The target is dual specificity protein phosphatase 19 from Polyneoptera.

Target sequence: MSFLEKIIARKSLLHSCETTVTTISGHSYKEKILEDGTMVMTQPQFGASPGYVVDTKPDFQMALVLPGLYMGSQDVIQDADLLQKHSVTHILSLGVKPIIMDETLTHMYIQLLDLPESNLVSNLDQCFAFIDSAIQTGGCVFVHCNAGISRSASVVIAYLMKKQGMSYQQAFLYLKERRTMINPNPGFAQQLKDYEKMLKTLDGE

Starting minibinder sequence: RRVRSIRIDHSGGFPTYTLTDEDDPALREAKQLIQLARQLEPTPEEAAEQRRDIARYLDEAGIDYVIVDRPR

Predicted complex (target, then binder):
């Protein structure tokens, strides 16, 4: 049952309550959902600021991680000339599934929600095999999620740890230098630290 | 296109949503659906499943997200 279908099935249980909406400019307003499901703005507000920084510009950065390995946001996928310029042959999509019109590109999609409780580590072996396949055949892989901040960064960090022998901290700093906005969610960061311990145990054997 | 993002804060007394562009139709629709889902007053178990459903919906819509709940 889809998210929308689940809401419709329970619509008769709807309780009216007021919510606060904050904009990227720091202004807030209040609105309410009426019992029939319609949305009504109950109060515009000014001056309330939660304190945040938001980058609203398109992100076309292709961060070079290693020869044959780039990462970034899904915005890059929409630019066929950019992909061709960097000789991309493989696309690894995490959590978002873009439409790829170019039939010559090899595409793998991994469902991975950007939630702390999502299991990052269980997906790593197939991600690594896909990345390795691209590089070993002389190709080039672009690894992305929605914004290139958490999911794709976490997979690439894990790849650096496994394939380049980096510690978690080394891999994070290496990737951060190349893409300053990376920020694995706290659950993924913890899973990568646990993964580091697991890799050390296997290497000692 | 511009990064579309929503921060969903359900940890306080009132739901709070932070949008990168309140006039973006996709962000408005997502916010409204999420508000409706919360106003059904889900049990803790229902809220946990709802988190995953929200994240899946936002991924399908190409919307970046942070979901903040009260610690259990």
């Amino acid at each position: 049952m889809s998210f929308l279908e689940k809401i419709i099935a329970r619509k008769s249980l709807l309780h009216s309550c007021e919510t606060t909406v904050t904009t990227i400019s720091g202004h807030s307003y209040k609105e309410k959902i009426l019992e029939d499901g319609t949305m009504v703005m109950t109060q515009p507000q000014f001056g309330a600021s939660p304190g945040y920084v938001v980058d609203t510009k398109p992100d076309f950065q292709m961060a070079l991680v290693l020869p044959g390995l780039y990462m970034g946001s899904q915005d890059v996928i929409q630019d066929a000339d950019l992909l061709q310029k960097h000789s991309v042959t493989h696309i690894l999509s995490l959590g978002v599934k873009p439409i790829i019109m170019d039939e010559t590109l090899t595409h793998m999609y991994i469902q991975l929600l950007d939630l702390p409780e999502s299991n990052l580590v269980s997906n790593l072996d197939q991600c690594f095999a896909f990345i390795d396949s691209a590089i070993q055949t002389g190709g080039c892989v672009f690894v992305h999620c929605n914004a290139g901040i958490s999911r794709s960064a976490s997979v690439v960090i894990a790849y650096l740890m496994k394939k380049q022998g980096m510690s978690y901290q080394q891999a994070f700093l290496y990737l951060k230098e190349r893409r300053t906005m990376i920020n694995p969610n706290p659950g993924f960061a913890q899973q990568l630290k646990d993964y580091e311990k697991m890799l050390k145990t296997l290497d000692g054997e | 296109r511009r990064v579309r993002s929503i921060r969903i804060d359900h940890s306080g007394g009132f739901p709070t949503y932070t949008l990168t562009d309140e006039d973006d139709p996709a962000l408005r629709e997502a916010k409204q659906l999420i508000q409706l889902a919360r106003q059904l007053e889900p049990t803790p178990e229902e809220a946990a499943e709802q988190r995953r459903d929200i994240a899946r919906y936002l991924d399908e819509a190409g919307i970046d997200y942070v979901i903040v709940d009260r610690p259990r």

All structures here are computed, and every effect on binding is a prediction, not a measurement.

Round 1 makes T18V, K31N, L40Y and Y65F in the starting binder, the first template. T18 lies against target T22 and Y52, K31 pairs with target E31, L40 rests on target R10, L13 and L14, and Y65 hydrogen-bonds to the backbone of target D114. The variant is expected to be a much weaker binder. V18 keeps its neighbors and Y40 hydrogen-bonds to target R10, but N31 loses the salt bridge, F65 lacks the hydroxyl for the backbone bond, and the binder shifts. The lost polar links may contribute.

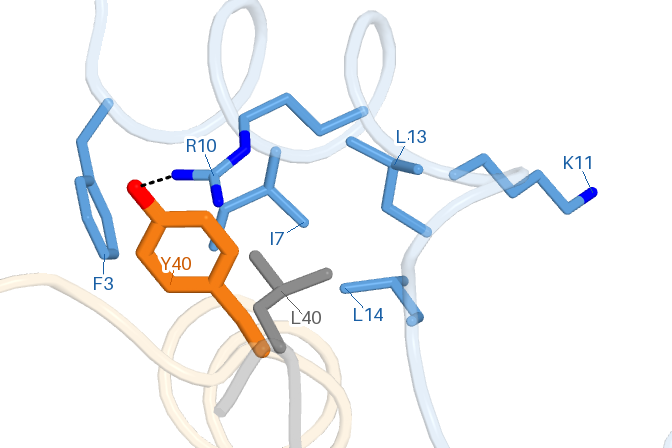
L40Y near target I7, R10 and L14, with the old side chain gray, the new one orange and target residues blue. The close-ups each come from a single predicted structure, whose polar contacts are dashed; the description keeps to bonds found in a majority of the models.

Round 2 tries Q35A, E46Q, R51K and A55V. Q35 hydrogen-bonds to target T19 and E31, E46 and R51 pair with target R10 and E117 respectively, and A55 meets target L113 and L115. Together the changes are expected to hurt. K51 and V55 keep those partners, but A35 cannot make the side-chain hydrogen bonds and neutral Q46 lets go of the target, making these two plausible causes.

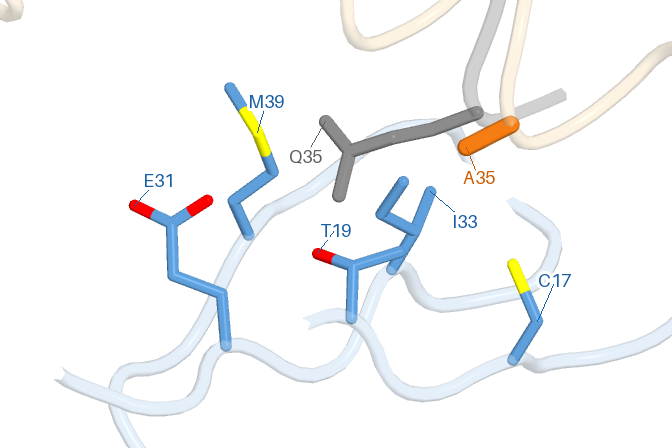
Q35A beside target T19, E31 and I33.

Round 3 combines R2T, L33F, D53Q and Y65M. R2 touches target P58, L33 touches target I7, D53 lies against target F3 and pairs with target K6, and Y65 bonds to target D114. A weaker binder is expected. All four new residues only graze the target. Losing the aspartate's charge and the tyrosine's hydroxyl could each matter, though their effects are not separated.

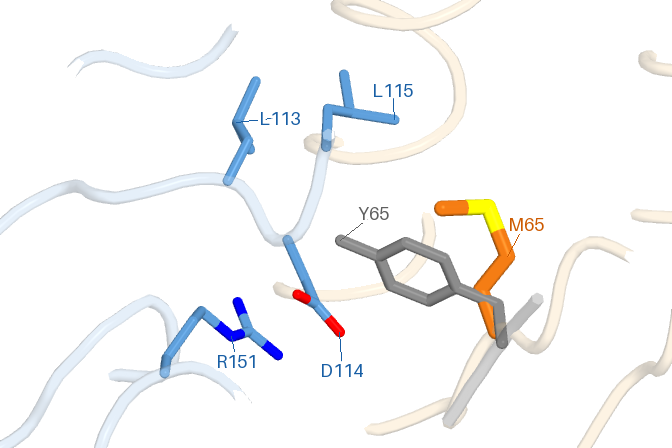
Y65M beside target D114, L115 and R151.

Round 4 brings I34F, E46Y, I63S and Y65H. I34, on the first helix, contacts target F3, while E46 pairs with target R10, I63 skims target N146 and Y65 bonds to target D114. This set is expected to hurt badly. The binder cannot be placed reliably, so there are no new contacts to explain the result.

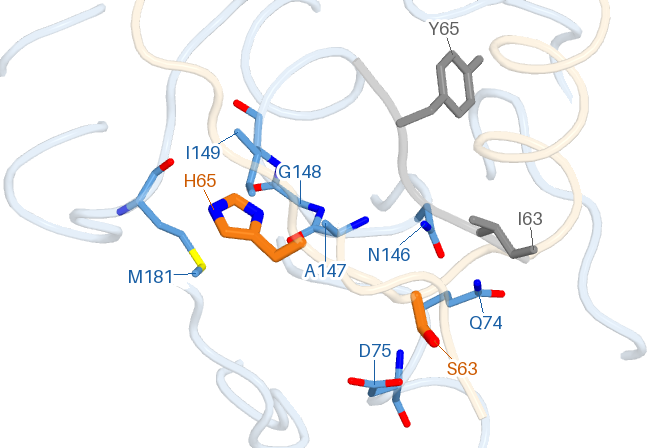
Y65H and I63S, overlaid on the earlier pose, near target Q74, N146 and A147.

Round 5 makes R1K, K31L and R51H. R1 brushes the target around P58 and D75, while K31 and R51 form salt bridges with target E31 and E117. The result is expected to be a weaker binder. K1 remains peripheral, L31 retains contact with target V21, and H51 just reaches target L115. Removing positive charges opposite the glutamates is a likely cost, even though binder R28 takes over the pairing with target E31.

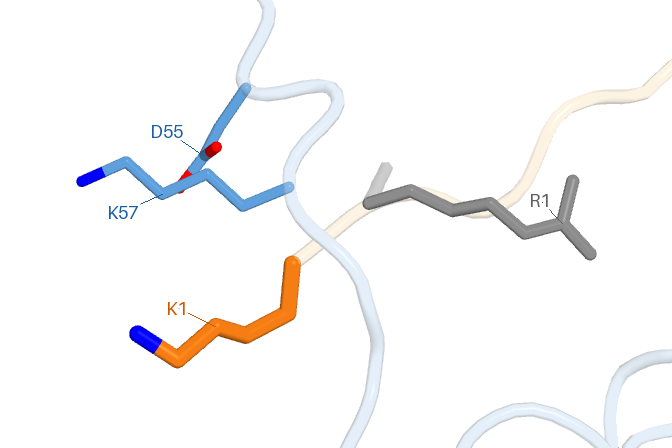
R1K near target D55 and K57, with the old binder overlaid on the new pose.

Round 6 changes a loop residue, G62S, where the glycine lies at the edge of contact with target Q74 and N146. The change is expected to help, and it enters the template. S62 hydrogen-bonds to target Q74, suggesting that a small polar side chain reaches a partner glycine cannot. Farther away, binder Q39 adds contacts with target H15 and the backbone of target I33.

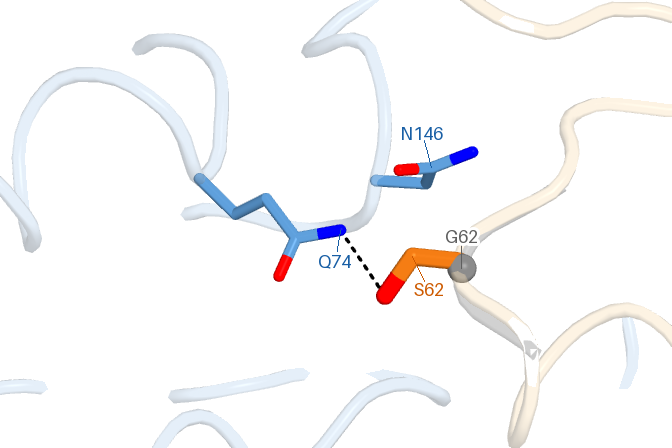
G62S beside target Q74 and N146.

Round 7 tries L40Y, E41D, E46Y and I63G. L40 rests on target R10, L13 and L14, E41 touches target H15, E46 pairs with target R10, and I63 skims target N146. A far weaker binder is expected. No dependable placement emerges. Both tyrosines have appeared in earlier losing sets, so bulky rings near target R10 are suspect, but neither has been tested alone.

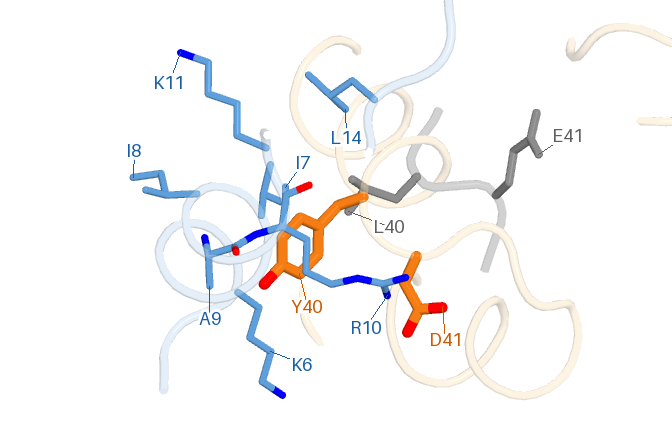
L40Y and E41D, overlaid on the earlier pose, near target I7, R10 and L14.

Round 8 makes L33F, I54E and D59E in the helices. L33 and I54 both contact target F3, and D59 sits against target G95 and V96 while pairing with target R151. The combination is expected to hurt severely, and the binding arrangement becomes uncertain. Putting a charge against the nonpolar ring of target F3 is one possible reason.

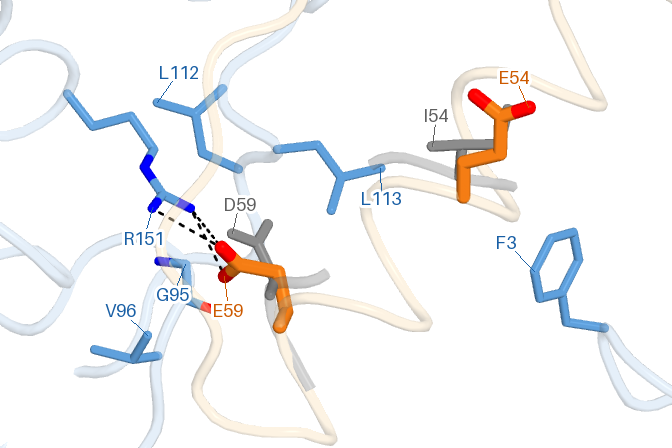
D59E and I54E with target F3, G95, V96 and R151.

Round 9 tests A55I alone, where the second helix meets target L113 and L115. It is expected to hurt. I55 touches the same leucines, but binder R56 loses target L113 and binder A37 loses target I7, while contacts appear elsewhere. A larger, branched side chain may disturb the helix's fit, which would also agree with A55V in round 2.

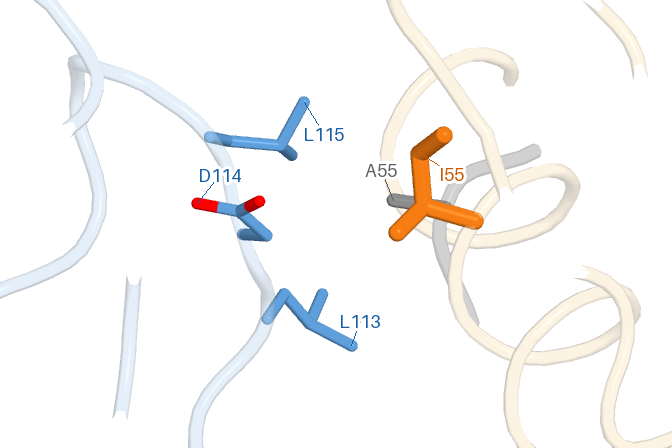
A55I against target L113, D114 and L115.

Round 10 combines F14T, E22D, E46L and D64Q. F14 grazes target E18 and T20, E22 touches target T23, E46 pairs with target R10, and D64 sits near the like charge of target D114. This variant is expected to be a stronger binder and becomes the template. T14 meets target T19, D22 adds a hydrogen bond to target Y29, L46 leans on target R10, and Q64 contacts target A147. Binder S5 and R7 also engage target Y52. Relief of charge repulsion and the new contacts may outweigh the lost salt bridge and the lost S62 hydrogen bond, but no single change can be credited.

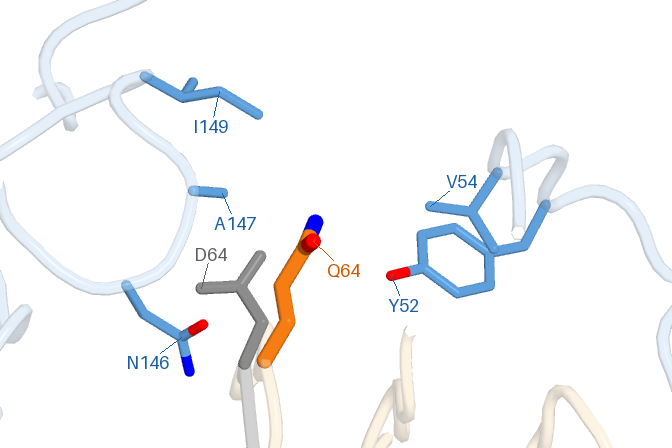
D64Q near target N146, A147 and I149.

Round 11 makes Q35L, Q39Y, L40V and R51H. Q35 bonds to target T19 and E31, Q39 to the backbone of target H15 and I33, L40 contacts target R10, L13 and L14, and R51 pairs with target E117. These changes are expected to hurt. L35, Y39 and V40 still touch the target, but the glutamines' hydrogen bonds disappear and H51 makes no salt bridge. Nonpolar contact seems an inadequate replacement for these polar links.

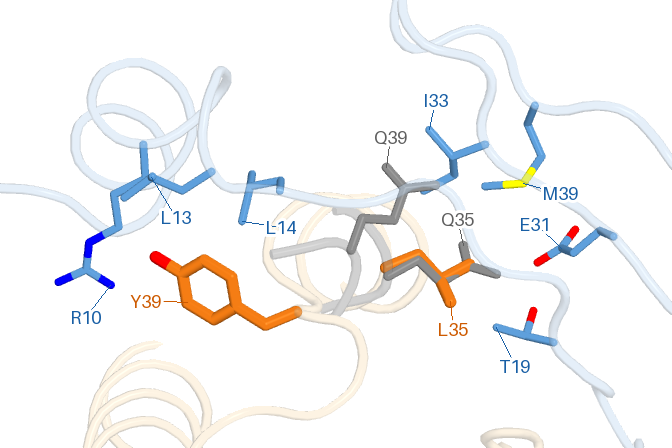
Q39Y and Q35L with target L13, L14, T19, E31 and I33.

Round 12 tries R7W on the first strand, where the arginine lies against target Y52. The variant is expected to be a much weaker binder. W7 still contacts the tyrosine, but binder S5 loses target Y52 and V54, and binder L19 loses target V21. The rigid indole may unsettle neighboring strands where flexible arginine can adapt.

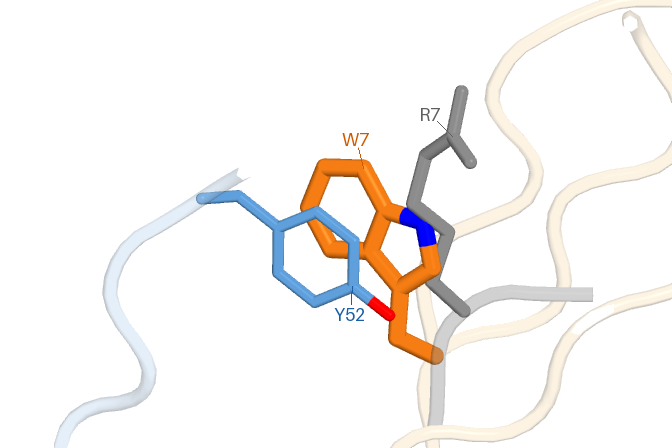
R7W beside target Y52.

Round 13 introduces S5A, Q32R and L40I. S5 hydrogen-bonds to target Y52 and touches target V54, Q32 contacts target M39, and L40 rests on target R10, L13 and L14. A stronger binder is expected, and all three changes carry forward. A5 keeps target V54, R32 only brushes target I33, and I40 keeps target R10 and L14. Contacts are lost, so they do not explain the gain.

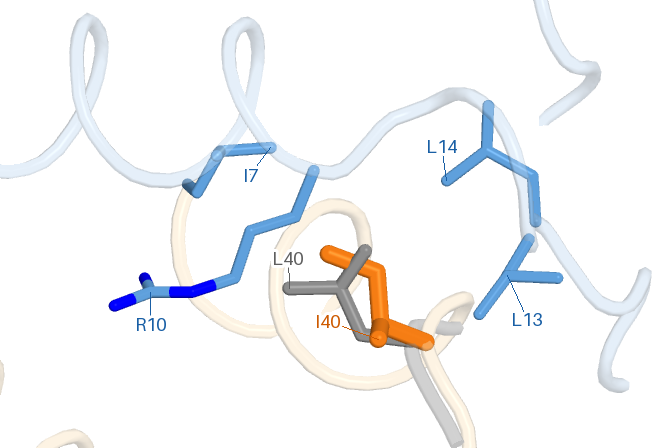
L40I among target I7, R10, L13 and L14.

Round 14 makes the reversal R32Q, replacing an arginine that lightly touches target I33. Binding is expected to stay about the same, and the template keeps R32. Q32 is similarly loose against target M39. This suggests that the previous gain comes from S5A, L40I or both.

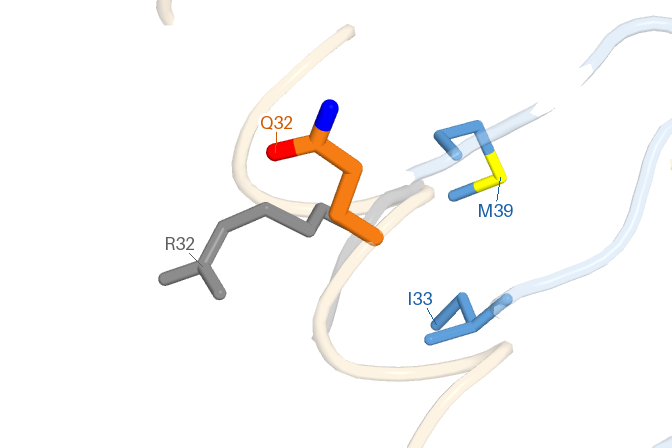
R32Q near target I33 and M39.

Round 15 combines R2H, T16Y, I40S and I67W. R2 skims target T56, T16 contacts target T20, I40 meets target R10 and L14, and I67 touches target L115. The set is expected to hurt greatly. H2 and Y16 hold no lasting contact, S40 scarcely reaches its partners, and W67 moves to target P116 and P186. Binder T14 and P15 also lose target T19, so both a disturbed strand and lost packing at position 40 may contribute.

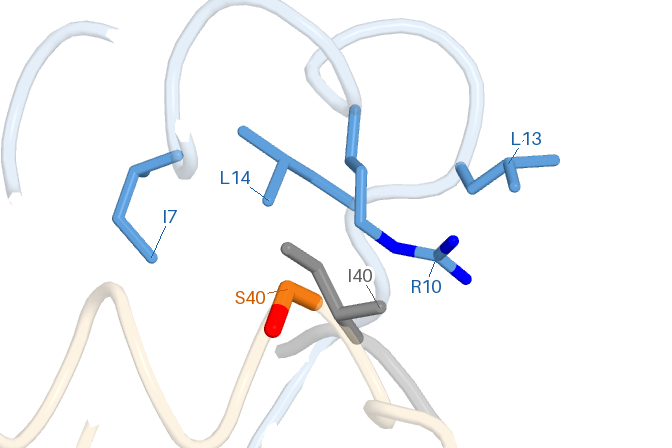
I40S near target R10, L13 and L14.

Round 16 tests V3R, where the valine touches target T56 and shares a backbone hydrogen bond with it. The change is expected neither to help nor to hurt, so V3 stays. R3 keeps the backbone bond and adds a salt bridge to target D75, while binder I63 loses its backbone bond to target N146. Gain and loss may cancel.

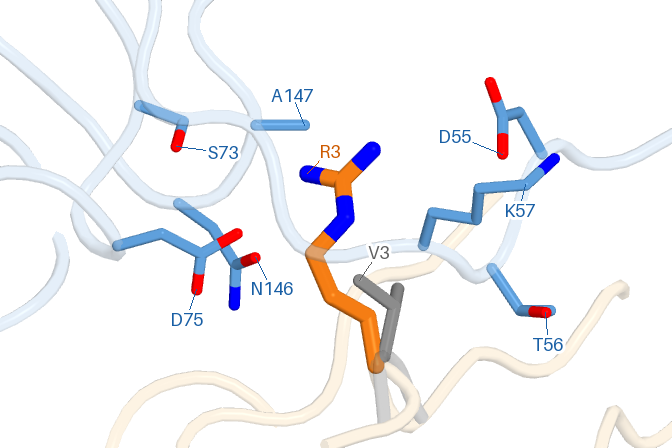
V3R with target T56, D75 and N146.

Round 17 makes I40R, E41R and D59S. I40 lies against target R10 and L14, E41 grazes target L13, and D59 pairs with target R151. The variant is expected to be a far weaker binder, and its position on the target is unresolved. Added positive charge near target R10 and removal of the acid facing target R151 are both plausible causes.

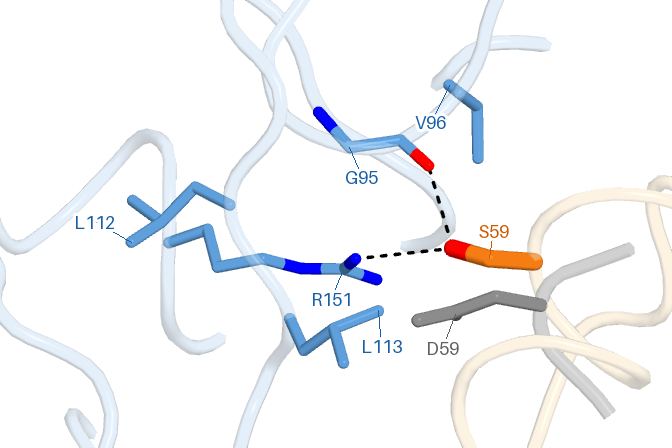
D59S near target G95, V96 and R151.

Round 18 tries D69A in the binder's terminal loop, where the aspartate has no persistent target contact. It is expected to hurt substantially. A69 makes no lasting contact either. Binder T20 loses target I24, and binder V3 and I34 gain contacts, but these shifts do not explain so large an effect.

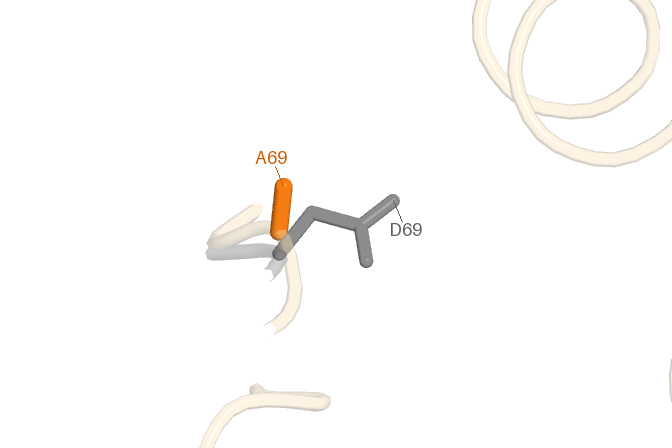
D69A, with no target residue close enough to draw.

The best design is the template from round 13, carrying S5A, F14T, E22D, Q32R, L40I, E46L, G62S and D64Q. It is expected to be a much stronger binder than the start, and its modeled interface is confident.

Final sequence: RRVRAIRIDHSGGTPTYTLTDDDDPALREAKRLIQLARQIEPTPELAAEQRRDIARYLDEASIQYVIVDRPR

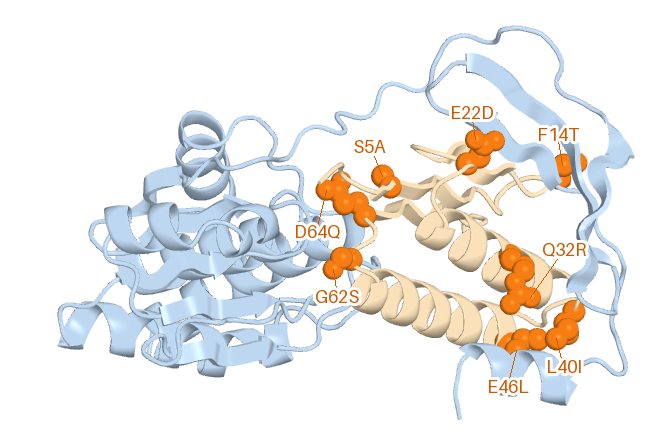
The final complex, with the target pale blue, the binder pale orange and side chains that differ from the start as orange spheres.

The predictions favor a binder whose P15, Y17 and L19 pair through their backbones with target T20, T22 and I24, and whose L33, A37, I54 and Y57 cover target F3 with nonpolar surface. They favor keeping the polar links around this base: Q35 to target T19 and E31, Q39 to target H15 and I33, and Y65 to target D114. Charges are matched, with binder K31 and R51 facing target E31 and E117, and binder D53 and D59 facing target K6 and R151. Support for these comes from the modeled contacts and from changes made in groups, as it does for isoleucine or leucine at binder position 40 and a neutral residue at 64.

Single changes give firmer guidance on predicted binding, favoring serine over glycine at binder position 62, alanine over isoleucine at 55, arginine over tryptophan at 7 and aspartate over alanine at 69. Positions 3 and 32 tolerate the alternatives tried. The predictions argue against adding bulk where the fit is already close, placing charge against target F3, and trading hydrogen bonds at binder positions 35 and 39 for nonpolar contact alone.